Scientist: The target is an archaeal DUF5615 domain-containing protein: MLKFLVDECTGAKVSDALSKDGFSAEYVGRIMKGARDERVLQKALEEEKILITNDKDFGEIIYRKGKPHAGVILLRLEKDFPEDRISTIRSIIEELDRETLNQKFIVASEKGVRVRP

The starting minibinder has 69 residues: MPDFDDPDGDGIPLFNPREIRSPREYLAALERNYRREMARWTDPRERARLRELYRRLRARALRRVRAAQ

This is the structural model for those sequences.
């Protein structure tokens, strides 16, 4: 079963929607409010959860600082209301398999969904 | 360093949710993107990674097309 940790900046509505869809989803703002990005990433790794975030700084933490992760979905949407975030994440889960989601860095924008090699 | 602000982006393109309405359209997008990416990369390790990624995604997409019939 896919498990998610939703970053504080991404919002509780995203985690609530994923929970309604039947996934394990926790919200940083509910369980570790104000936590720094590296701590959020570490918790996601320890619990084997895919981190969902709007904060591009996670890219720097992973690629510049070499920090391990269990998977990241970075949302870079121009139209960025909670429903747009939810719709995009649902499409990613629908179209991609667990192996493509696990331990991969995925970026979603209006240009489409991309995965980092 | 990856540039996550670049409109052209880095990374391997998979699909665009705004363009995909069915499993068949997703499969077609994967095949187009695979051909485009394989033409772009010459490093054997990167080509092998791309081939395996697209093979898995294509297999999933085909199962979904068959399930929709």

Where does it sit?

Colleague: All structures and effects on binding here are computed, so they are plausible estimates rather than measurements. A short binder strand, Ile12 to Phe15, pairs with the target's Val113 and Val115. The binder's opening loop lies near target Lys56, Tyr63 and Arg116, and its second helix runs past target residues Glu94 through Thr100.

Scientist: What happens with binder Asn16 to His?

Colleague: This loop asparagine hydrogen-bonds to the backbone of target Glu110 and rests against Gly112. The mutant is expected to be a weaker binder. It has no reliable placement, so I can only infer that the ring fits this turn less well than the small amide.

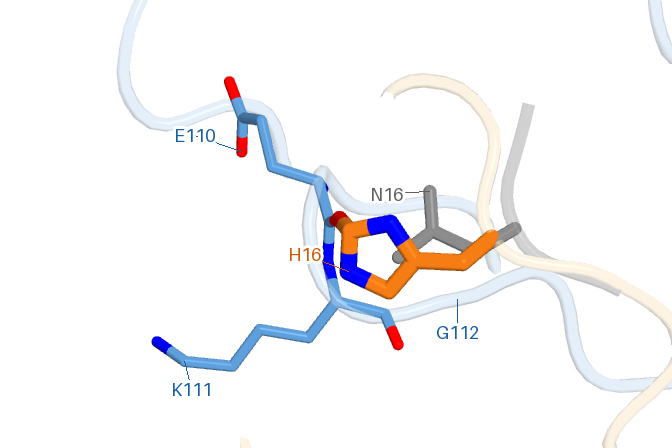
Asn16 to His, with the old side chain gray, the new one orange, and target Glu110, Lys111 and Gly112 blue. Only one of the repeated predictions is pictured each time, with dashes for its possible hydrogen bonds; the description keeps to bonds found in a majority of the models.

Scientist: And Phe4 to Ile?

Colleague: In the opening loop, Phe4 nestles among target Gly59, Tyr63, Phe105, Val107 and Arg116, with a backbone hydrogen bond to Arg76. The score is about level. Isoleucine keeps only Arg116, and the contacts don't explain why that costs so little.

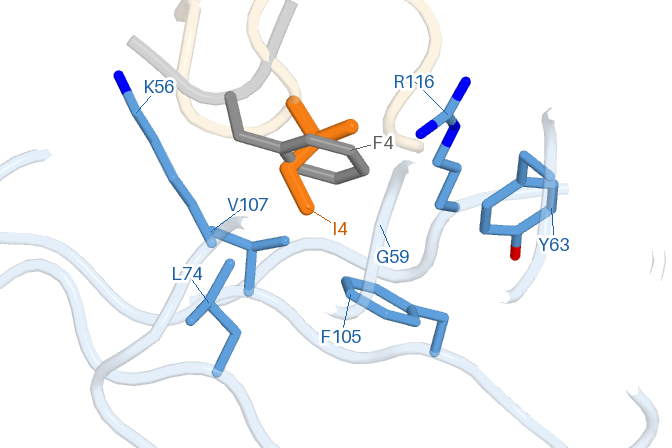
Phe4 to Ile near target Tyr63, Phe105, Val107 and Arg116.

Scientist: What about Arg49 to Ile?

Colleague: Arg49, in the second helix, just grazes target Pro117. Predicted binding hardly changes. Isoleucine sits against that proline, while gains and losses elsewhere may cancel.

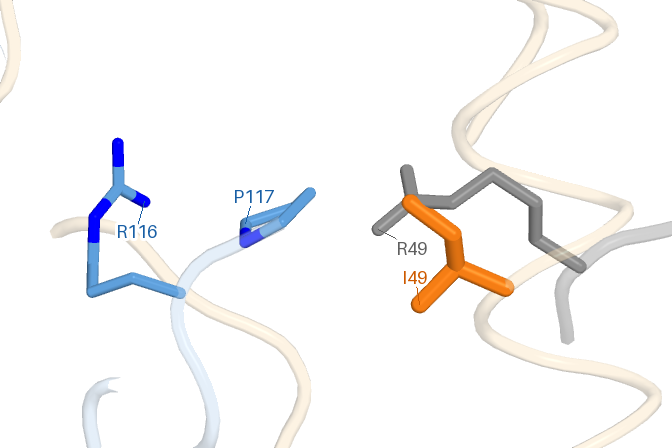
Arg49 to Ile beside target Arg116 and Pro117.

Scientist: Further along that helix, Arg64 to Lys?

Colleague: Arg64 forms salt bridges with target Glu94 and Glu95. The modelled interface holds steady. Lysine keeps both bridges, suggesting that either positive side chain serves.

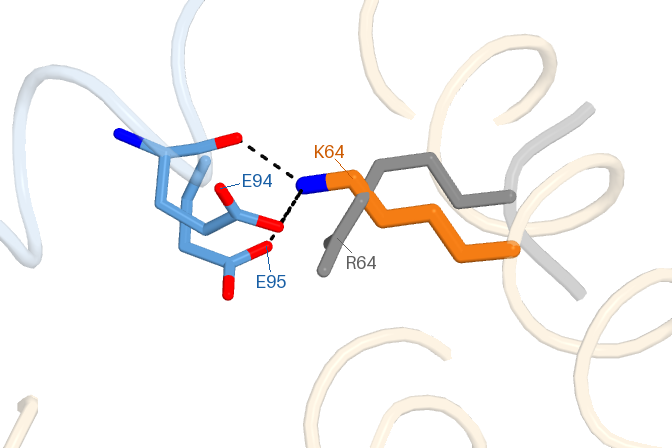
Arg64 to Lys with target Glu94 and Glu95.

Scientist: How does Arg49 to Glu fare?

Colleague: This reverses the charge of the residue brushing target Pro117, and the mutant scores much like the start. Glutamate makes no lasting target contact, so this position seems to contribute little.

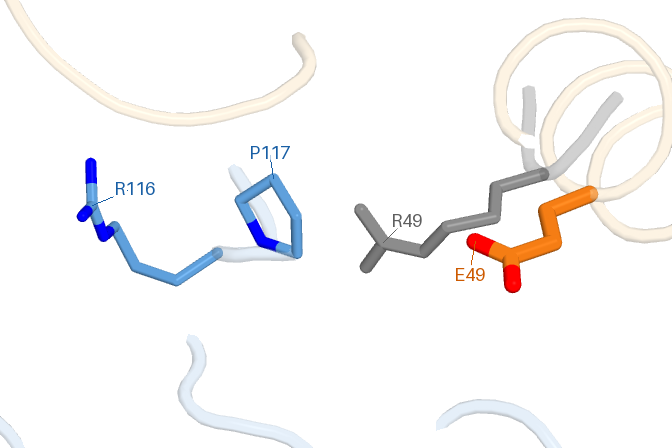
Arg49 to Glu near target Arg116 and Pro117.

Scientist: Suppose Asp5 to Ser, Ile12 to Lys, Phe15 to Ser and Arg64 to Glu come together.

Colleague: Asp5 bridges to target Lys56 and Arg76, and Arg64 to Glu94 and Glu95. Ile12 and Phe15 pair with the target strand, and the Phe15 ring touches target Ser91, Ile92, Glu95, Leu96 and Val113. The combination is a poorer predicted binder, with no dependable pose. Lost charge pairing and nonpolar packing are plausible causes, but no single mutation can be blamed.

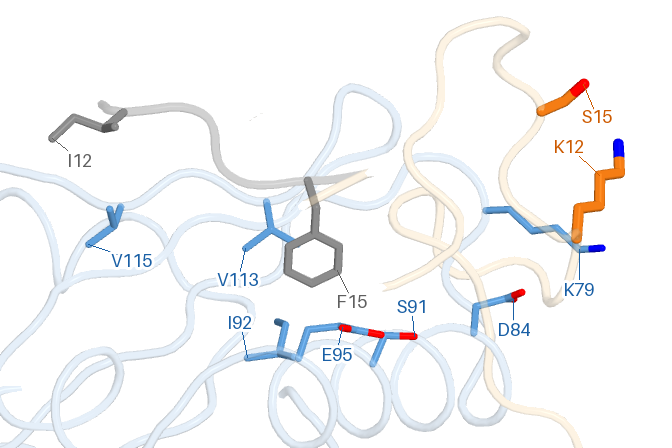
Phe15 to Ser and Ile12 to Lys, laid onto the earlier pose, with target Ser91, Ile92, Glu95, Val113 and Val115.

Scientist: What about Phe15 to Glu alone?

Colleague: That removes the same ring from between the target's helix and strand. The score is roughly unchanged, but the binder docks differently. Glu15 now forms salt bridges with target Lys56 and Arg76, so this doesn't show that the original pocket accepts a charge.

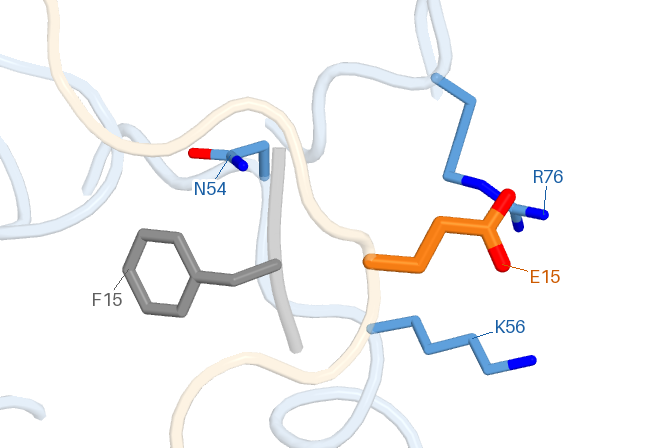
Phe15 to Glu, with the old binder laid onto the new pose, near target Asn54, Lys56 and Arg76.

Scientist: And Pro2 to Ile?

Colleague: This loop proline leans on target Tyr63 and Arg116. The mutation is expected to be neutral. Isoleucine touches both, presumably offering a similar nonpolar surface.

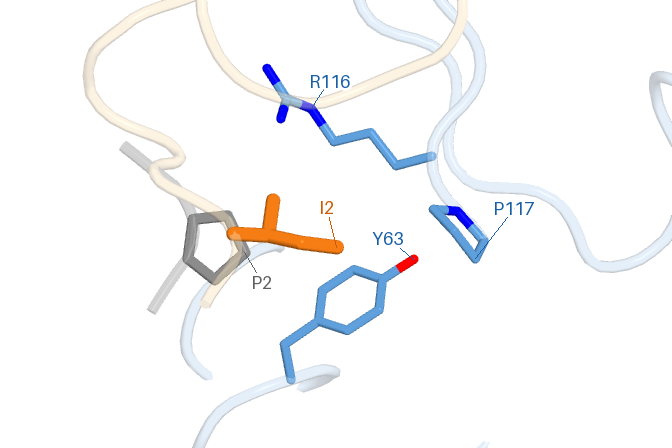
Pro2 to Ile beside target Tyr63, Arg116 and Pro117.

Scientist: What does Phe4 to Met do?

Colleague: It replaces the ring lying among target Tyr63, Phe105 and their neighbours, with no appreciable change in score. Methionine retains only Arg116, and binder Pro2 loses Tyr63. As with isoleucine, the ring appears dispensable in this background.

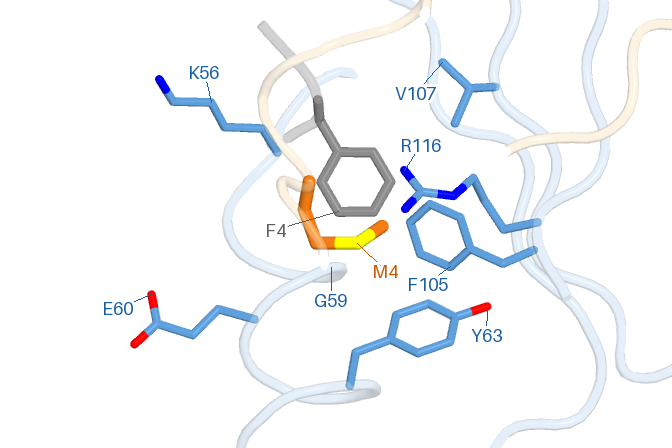
Phe4 to Met near target Tyr63, Phe105, Val107 and Arg116.

Scientist: How about Asp10 to Pro, Tyr26 to Arg, Leu50 to Tyr and Arg63 to Val together?

Colleague: Loop residue Asp10 forms a salt bridge with target Arg116, and Tyr26, in the first helix, hydrogen-bonds to the backbone of target Glu95. Leu50 and Arg63, in the second helix, have no regular target partner. The modelled interface improves greatly, and this mutant replaces the start as the current lead.

Pro10 lies against target Arg116 and makes a backbone hydrogen bond to Arg114. Arg26 bridges to target Glu95, Tyr50 reaches Pro117, and Val63 stays out of contact. A stiffer loop, a new charge pair and extra packing could all contribute, but their effects aren't separated.

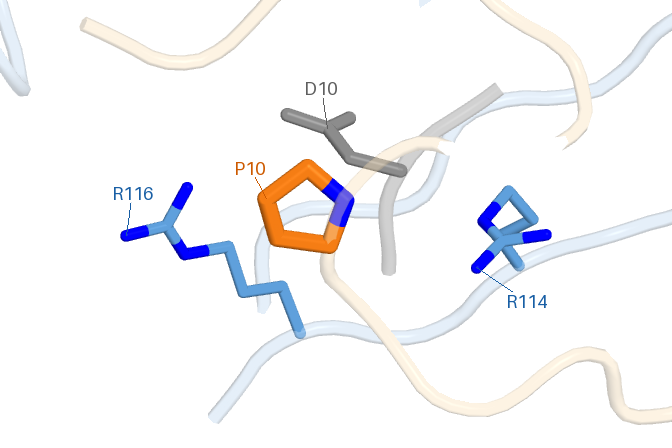
Asp10 to Pro with target Arg114 and Arg116.

Scientist: From that lead, Asp8 to Gly?

Colleague: Here the loop's Asp8 only skims target Arg114. The mutant is inferior by the score. Glycine makes a backbone hydrogen bond to Arg114, but binder Pro2 and Pro10 both lose target Arg116, perhaps because the loop becomes more flexible.

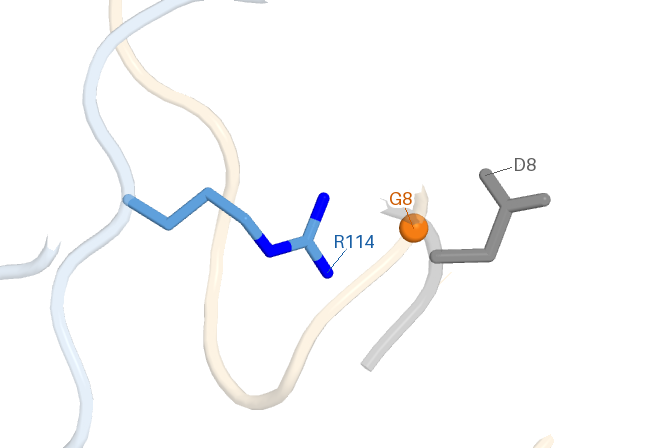
Asp8 to Gly beside target Arg114.

Scientist: And Met1 to Gln?

Colleague: In the current lead, this terminal methionine touches target Glu60 and Arg64. The mutation is expected to help and is carried forward. Gln1 has no persistent contact itself, but binder Asp8 gains a salt bridge to target Lys111, and binder Trp41 meets Arg116. The benefit may be indirect.

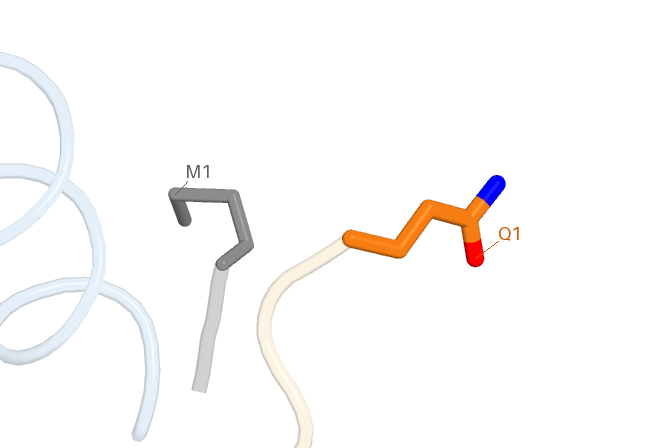
Met1 to Gln, with the old binder laid onto the new pose and no target residue close enough to draw.

Scientist: What about Asp5 to Leu?

Colleague: Asp5 pairs its negative charge with target Lys56 and Arg76. The modelled interface deteriorates sharply. Leucine still touches Lys56, but both salt bridges vanish, as do two loop backbone hydrogen bonds to target Arg114. The carboxylate probably anchors the loop at this positive patch.

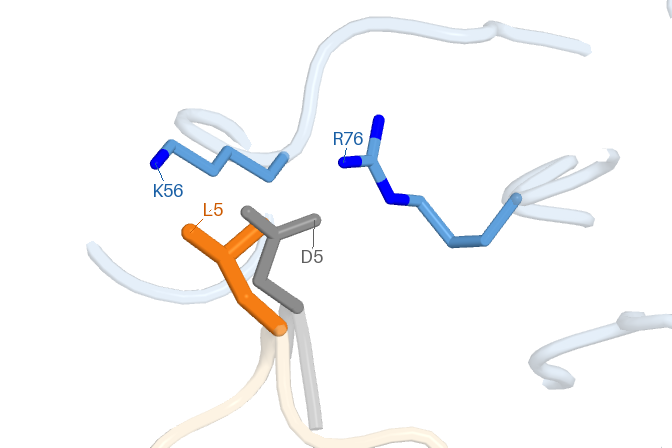
Asp5 to Leu with target Lys56 and Arg76.

Scientist: And Arg18 to Leu?

Colleague: Arg18, in the loop after the strand, has only marginal contact with target Glu110. The mutant is a far poorer predicted binder. Leucine rests against Glu110, while binder Trp41 loses target Arg116, and Arg49 and Tyr50 lose Pro117. Removing a positive charge near the glutamate may shift the binder, though the local contacts don't explain so large an effect.

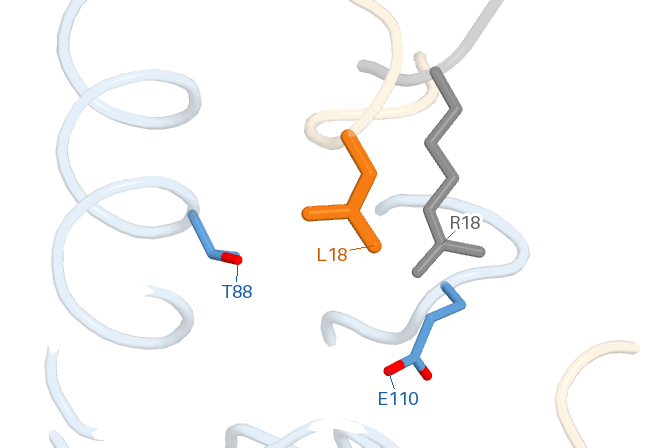
Arg18 to Leu near target Thr88 and Glu110.

Scientist: In the strand itself, Leu14 to Val?

Colleague: Leu14 touches target Leu96 and Val115 and pairs its backbone with Val113. This mutant is superior by the score and becomes the current lead. Valine keeps the pairing and Val115, while binder Phe15 picks up Leu96 and Pro13 meets target Arg114. Beta-branched residues favor strands, which may steady this segment.

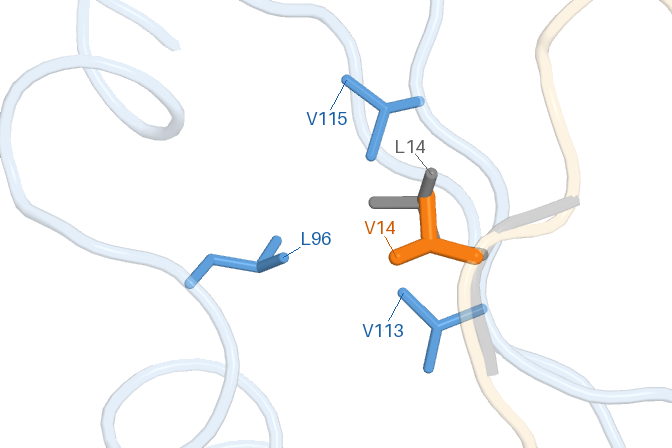
Leu14 to Val with target Leu96, Val113 and Val115.

Scientist: What does Asp3 to Tyr do?

Colleague: Asp3, in the opening loop, has no consistent target contact. Predicted binding stays about the same, so the lead stands. Tyrosine finds no partner either, which probably explains the indifference.

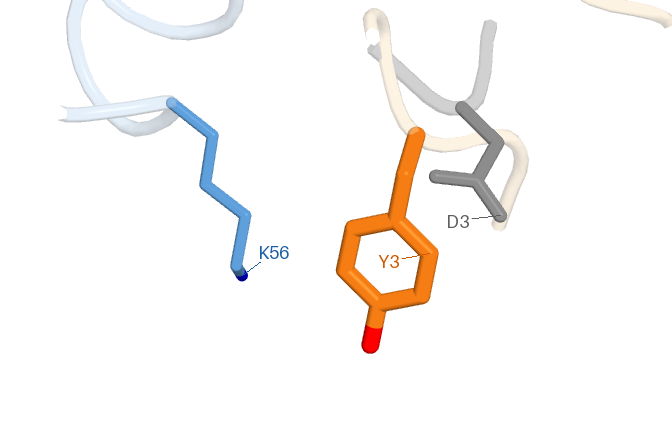
Asp3 to Tyr near target Lys56.

Scientist: Which design ranks highest overall?

Colleague: The one carrying Met1 to Gln, Asp10 to Pro, Leu14 to Val, Tyr26 to Arg, Leu50 to Tyr and Arg63 to Val. It is expected to be a much stronger binder than the start, and its interface is confidently modelled. Its sequence is: QPDFDDPDGPGIPVFNPREIRSPRERLAALERNYRREMARWTDPRERARYRELYRRLRARALVRVRAAQ

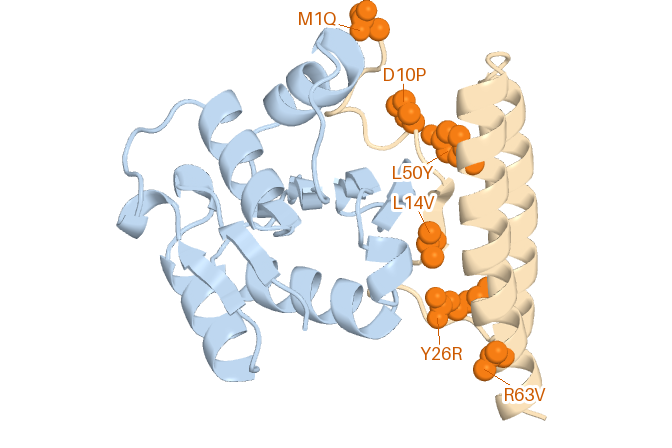
The final complex, with the target pale blue, the binder pale orange, and side chains that differ from the start as orange spheres.

Scientist: So what does this target want from a binder?

Colleague: The predictions favor a strand paired with target Val113 and Val115, with valine at binder position 14 and, in this pose, Phe15 against the neighbouring helix. They favor matching charges: binder Asp5 at target Lys56 and Arg76, Asp8 near Lys111, Arg18 near Glu110, and positive residues at 26 and 64 facing Glu95. Binder Pro10 and Tyr50 cover target Arg116 and Pro117, though they and Arg26 are supported only as part of a group.

Binder positions 2, 3, 4 and 49 tolerate the substitutions tried. The changes to avoid, by these predictions, are leucine in place of the charges at 5 or 18, glycine at 8, and histidine in place of Asn16.